# Substitutions in a nanobody against a glycosyltransferase

Target, a glycosyltransferase: MAKLGIVLATYNEAGNLPVLVETLEELLASADFRVFVVDDNSPDGTSEVAKGLASRYGNISLITRPGKLGLGSALRDGMSAALADGCAYVLTMDADLSHAPQDVPRLLGL

Starting nanobody, with each chain numbered sequentially: EVQLVESGGGLVQPGGSLRLSCAASGFTASSKYLAWFRQAPGKEREFVAESGRSGLSLYGASVVGRFTMSRDDSKNTVYLQMNSLRAEDTAVYYCAADDRFVFEGDYSYWGQGTLVTVSS

All structures and binding outcomes here are computed predictions rather than measurements.

1. Q: Consider G55F, L56F and L58F in the binder's CDR2. Do they raise, lower or preserve predicted binding?

A: They lower it, so the starting design remains the parent sequence, the best so far. F58 reaches beyond target L91 to L4, Y89 and V90, but F56 gives up packing against target D103 and V104. Larger rings may fit this surface less well than leucines.

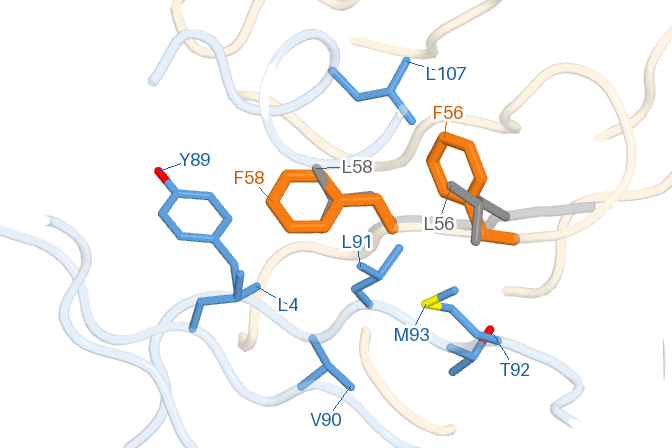
L56F and L58F near target Y89, L91 and M93, with old side chains gray, new ones orange and target residues blue. Only one of the repeated predictions is pictured each time, with dashes for its possible hydrogen bonds; only those that persist from model to model count as bonds in the text.

2. Q: How does binding shift, if at all, with E50D, L58F and Y59E?

A: It is predicted to shift sharply downward. In the parent sequence, these positions meet target L107, L91 and V90, respectively. The candidate has no reliable bound arrangement, so contacts cannot explain the loss.

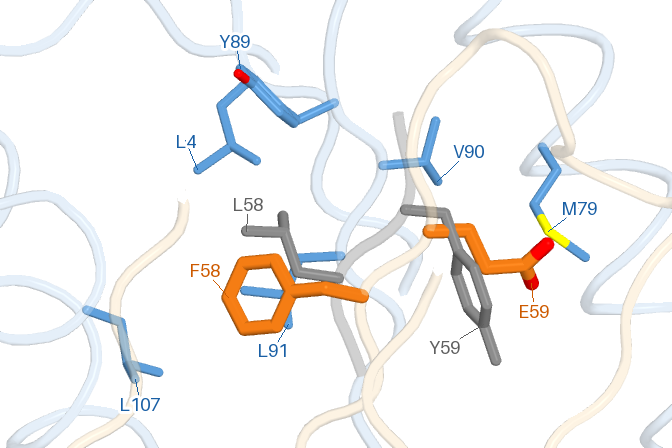
L58F and Y59E near target M79, V90 and L91.

3. Q: Verdict on L56Y, S57G and Y59G?

A: Strongly detrimental in the prediction. Both glycines keep their backbone hydrogen bonds to target T92 and V90, but binder V64 loses target L83, and Y56 trades target V104 for L91 and H99. Glycine's flexibility may make the paired strand costlier to hold in place.

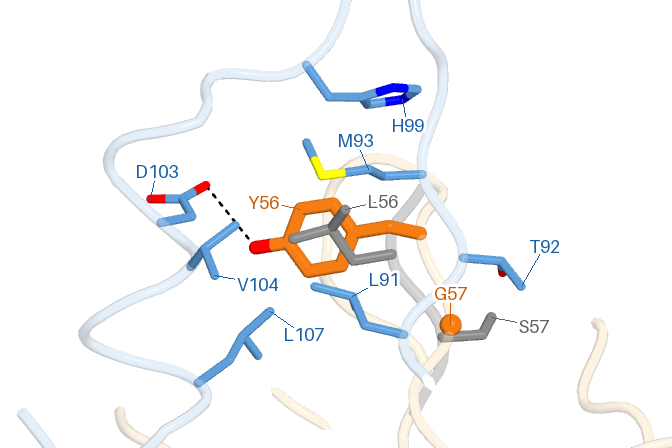
L56Y and S57G near target T92, M93 and H99.

4. Q: Is V102T with F103R and E104F an upgrade over the parent sequence?

A: Yes, a predicted upgrade, and all three carry forward. F104 takes over from binder F103 against target Y89 and L108, where E104 had no stable contact. T102 and R103 only graze the target, and binder F101 leaves target L107. Moving the ring along CDR3 may suit this hydrophobic patch, though no substitution earns the credit alone.

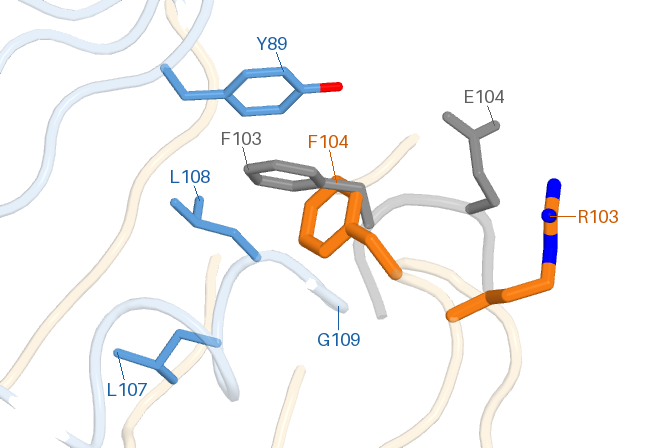
E104F and F103R near target Y89, L108 and G109, with the old binder overlaid on the new pose.

5. Q: Does the candidate with R53A, S54T and L58I retain, exceed or fall short of the parent sequence's binding?

A: It falls short in the model. A53 cannot keep arginine's salt bridge to target D103, although T54 now rests against that residue. Binder positions 58 and 104 also lose target L108, so both charge pairing and packing may contribute.

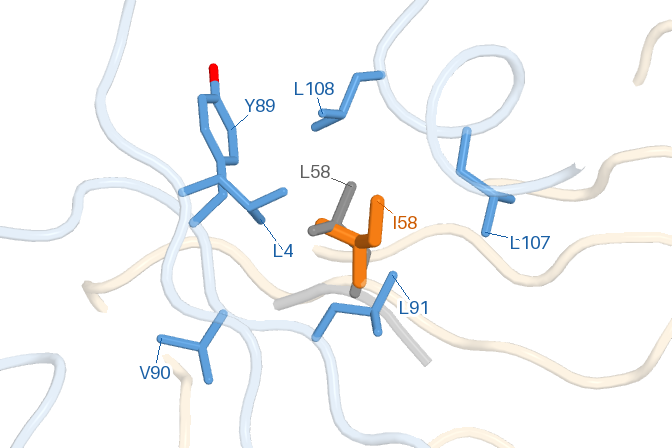
L58I near target Y89, L91 and L107.

6. Q: Consider S31R, S54P and S57F. Do they raise, lower or preserve predicted binding?

A: They roughly preserve it, and the parent sequence stays. Neither R31 nor P54 holds a target contact, while F57 keeps the hydrogen bonding to target T92, which uses only backbone atoms. Elsewhere, binder R53 gains packing against target H99 and D103, perhaps offsetting binder F104's loss of target L108.

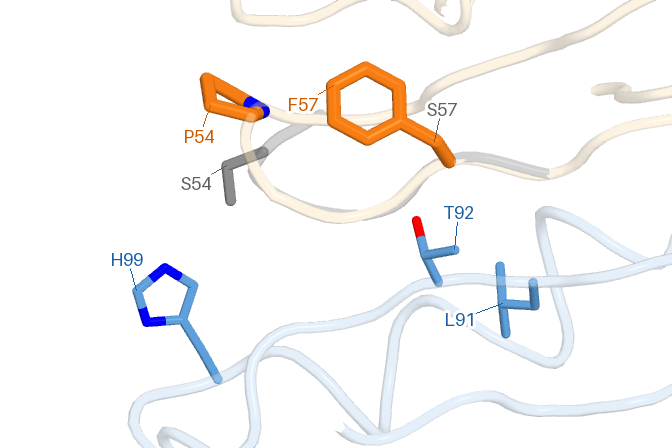
S57F and S54P near target L91, T92 and H99.

7. Q: Can you tell how binding shifts, if at all, with Y33S, L58Y and Y59I?

A: Computed binding drops steeply, and the binder cannot be placed with confidence. Serine removes the ring that lay against target R106 and L107, while tyrosine may crowd leucine's place at target L91 and L108. Both explanations are conjecture.

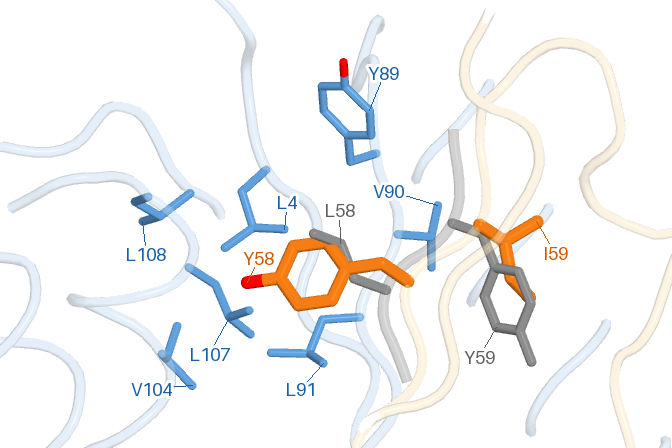
L58Y and Y59I near target V90, L91 and L108.

8. Q: Verdict on G55R, L58R and R100K?

A: Predicted to be very detrimental, with no dependable complex to inspect. In the parent sequence, G55 and R100 only brush the target, whereas L58 sits against target L91 and L108. Burying a charge among those leucines would plausibly be costly.

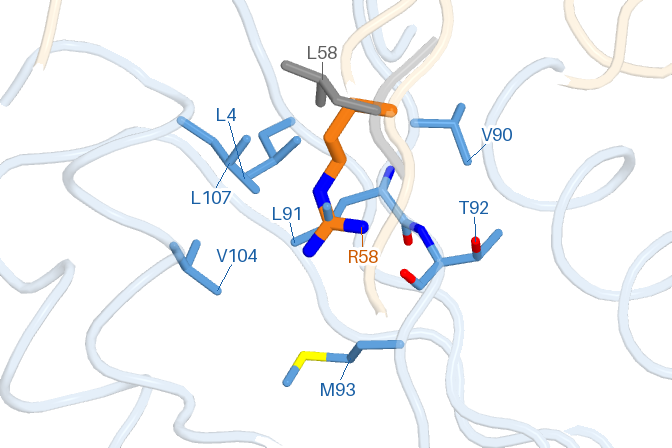
L58R near target L4, L91 and L107, with the candidate overlaid on the earlier pose.

9. Q: Is Y33F with L56Y and L58P an upgrade over the parent sequence?

A: No, it is a large predicted downgrade, and its contacts are uncertain. Both replaced leucines lay against hydrophobic target residues. Proline also restricts the backbone, so it may distort the stretch that pairs with target V90 and T92.

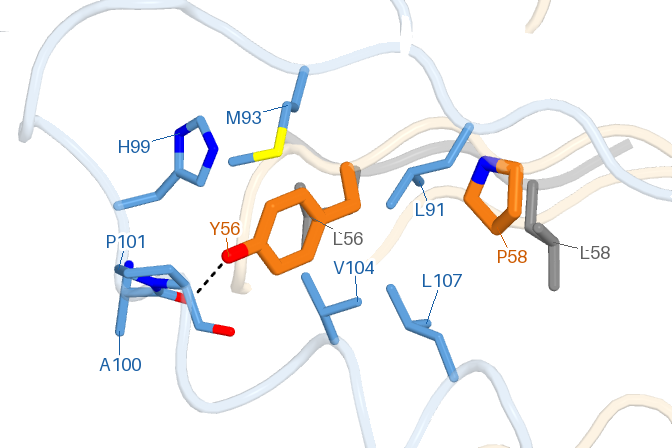
L56Y and L58P near target L91, M93 and L107.

10. Q: Does the candidate with K32I, G55T and F101P retain, exceed or fall short of the parent sequence's binding?

A: It retains about the same predicted binding and is not carried forward. T55 gains a hydrogen bond to target D94, P101 loosens the contact with target R106, and I32 has no steady partner. The gain and loss may cancel.

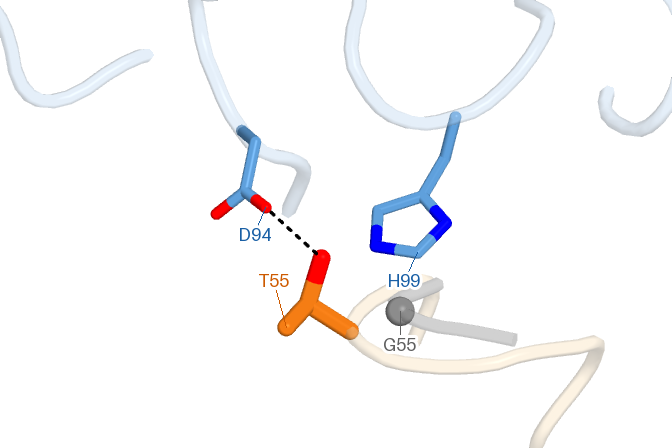
G55T near target D94 and H99.

11. Q: Consider G55D, L58F and F101S. Do they raise, lower or preserve predicted binding?

A: They lower it greatly. D55 puts a negative charge beside target D94, probably causing repulsion where neutral threonine could form a hydrogen bond. S101 only skims target R106, and F58's added contact with target L4 does not rescue the candidate.

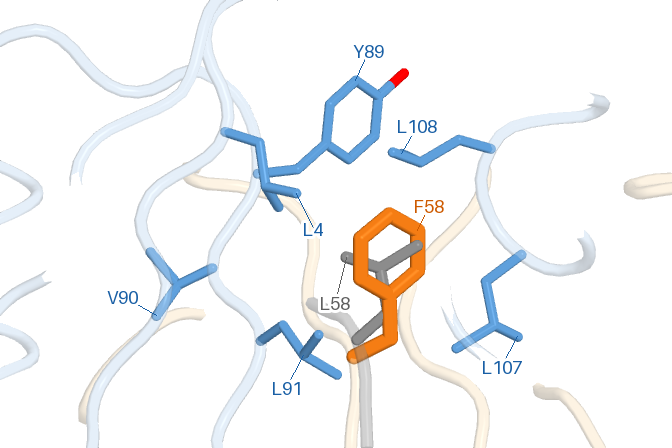
L58F near target L4, L91 and L108.

12. Q: How does binding shift, if at all, with L58F, F101I and F104Y?

A: It is expected to fall a long way. The replaced residues pack against target Y89, L91, R106 and L108, but no trustworthy pose shows what their successors do. L58F recurs in losing candidates, which makes it a suspect without isolating it.

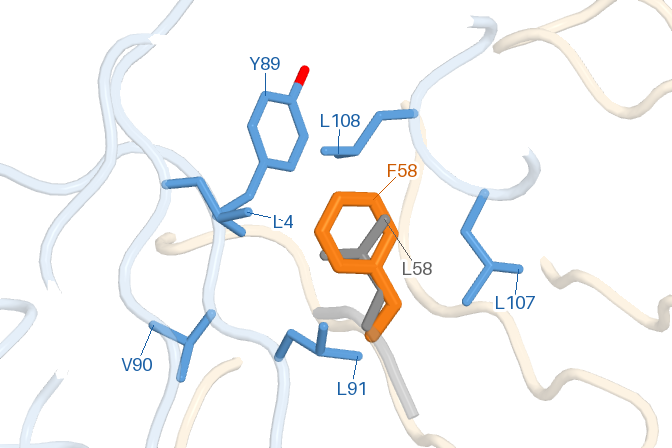
L58F near target Y89, L91 and L108.

13. Q: Verdict on S54Q, Y59W and F104I?

A: Neutral in the prediction, so the parent sequence stands. Q54 settles against target H99, W59 keeps the backbone pairing with target V90, and I104 moves from target Y89 and L108 to L107. Binder E50 gains a salt bridge to target R106, but it and binder Y33 lose target L107, apparently an even exchange.

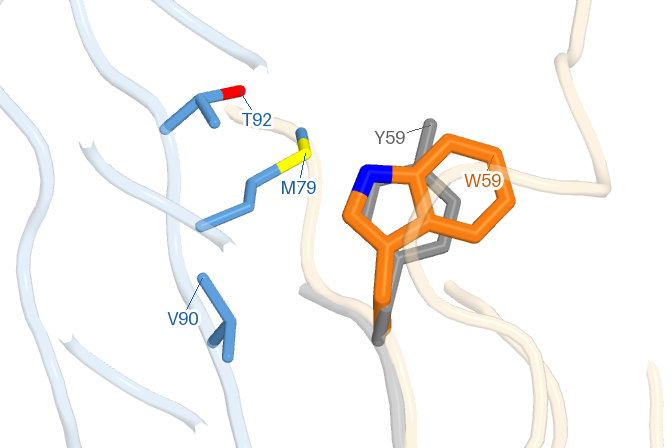
Y59W near target M79, V90 and T92.

14. Q: Is R53K with F101W and R103Q an upgrade over the parent sequence?

A: No, it is a modelled downgrade. K53 keeps the positive charge yet loses the salt bridge to target D103, suggesting that arginine's reach and shape matter. W101 also exchanges packing against target R106 for a glancing contact with L110, and Q103 has no lasting contact.

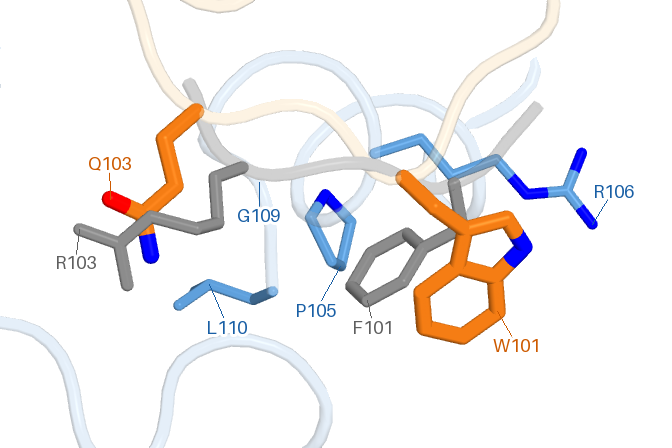
F101W and R103Q near target R106, G109 and L110.

15. Q: Does the candidate with Y33F, G52L and S57F retain, exceed or fall short of the parent sequence's binding?

A: It exceeds it in the prediction and becomes the parent sequence. F33 keeps target R106 and trades L107 for D103, which binder L52 also covers. F57 preserves the backbone pairing. Binder E50 and D98 gain salt bridges to target R106, and binder F104 gains target L110. Closer packing around these helix charges may help, though the individual contributions are unknown.

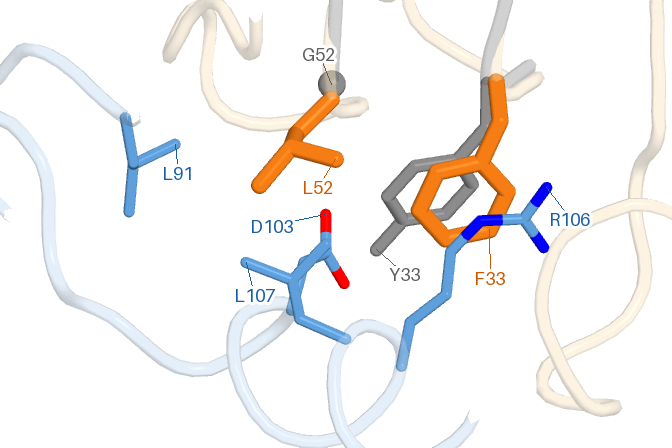
Y33F and G52L near target D103, R106 and L107.

16. Q: Consider L56P, Y59N and F104H. Do they raise, lower or preserve predicted binding?

A: They lower it markedly, and the binder shifts position. P56 reaches additional target residues and N59 still pairs with target V90, but H104 lets go of target G109 and L110. Binder E50 also loses its bridge to target R106. The new contacts seem poor compensation.

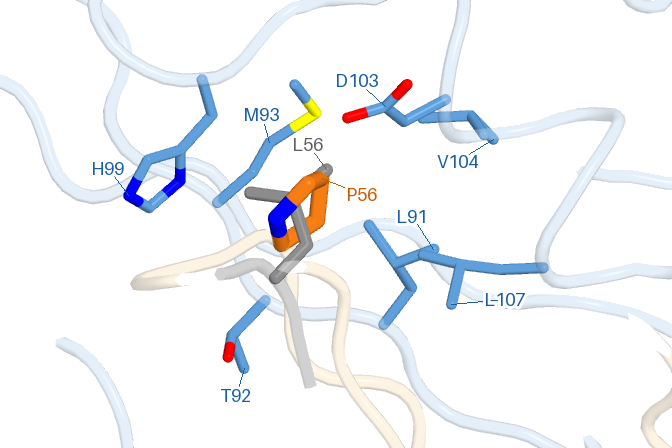
L56P near target L91, M93, H99 and L107.

17. Q: Can you tell how binding shifts, if at all, with F33Y, E50R and F104S?

A: It shifts far downward in the model. R50 reverses the charge and hydrogen bonds to the backbone of target L107, while the bridges from binder positions 50 and 98 to target R106 vanish. Y33 leaves target D103 and R106 for L107, and S104 loses its partners. Charge reversal is a plausible cause, alongside lost packing.

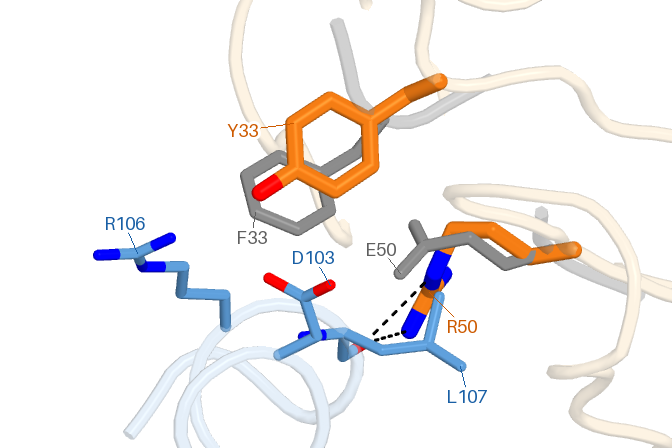
F33Y and E50R near target D103, R106 and L107.

18. Q: Verdict on R100I, F101W and F104Y?

A: Highly detrimental, as computed. I100 loses the backbone hydrogen bond to target R106, and W101 makes only light contact. Y104 no longer rests on target G109 and L110, perhaps because its hydroxyl fits poorly or the substitutions together reshape CDR3.

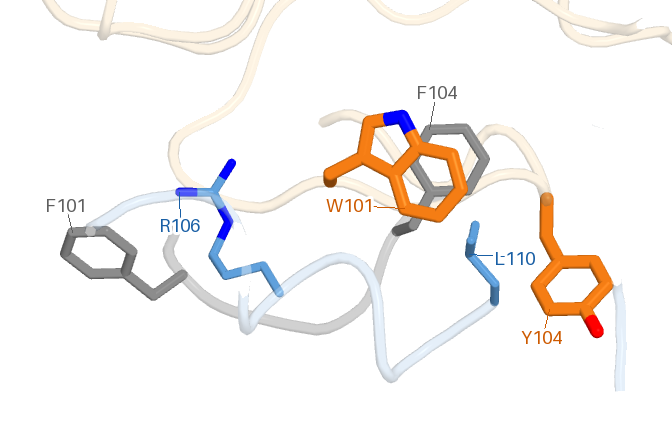
F104Y and F101W near target R106 and L110, with the old binder overlaid on the new pose.

The best design is candidate 15, which carries Y33F, G52L, S57F, V102T, F103R and E104F. Its interface is confidently modelled, and its predicted binding is far better than that of the starting design.

Final sequence: EVQLVESGGGLVQPGGSLRLSCAASGFTASSKFLAWFRQAPGKEREFVAESLRSGLFLYGASVVGRFTMSRDDSKNTVYLQMNSLRAEDTAVYYCAADDRFTRFGDYSYWGQGTLVTVSS

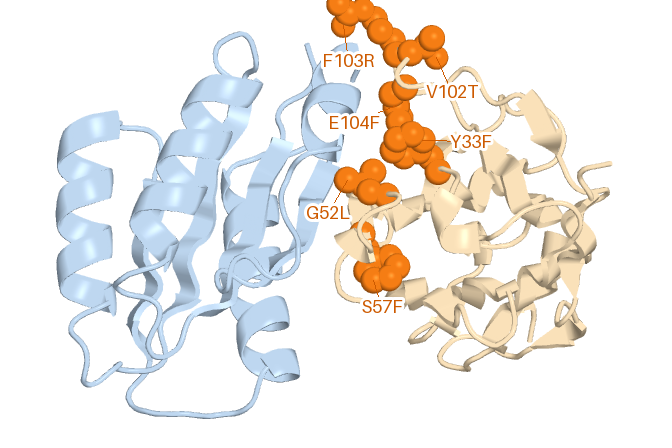
The final complex, with the target pale blue, the binder pale orange and side chains that differ from the start as orange spheres.

The predictions favor a binder that pairs with the target's strand and complements the neighboring helix. Binder positions 57, 59 and 61 make backbone hydrogen bonds to target T92, V90 and A88. Position 57 accepts serine or phenylalanine, while 59 fares best as tyrosine or tryptophan. Leucines at 56 and 58 suit the hydrophobic surface around target L91: every candidate replacing either does worse, though always with other substitutions present. Framework F47 and V64 add packing but remain untested.

Along the helix, the favored binder offers R53 to target D103, and acidic E50 and D98 to target R106, with nonpolar F33 and L52 alongside. Binder F104 covers target G109 and L110. The predictions argue against glycine or proline within binder positions 56 to 59, a positive charge at 50 or 58, an acid at 55 beside target D94, and polar replacements for binder F104.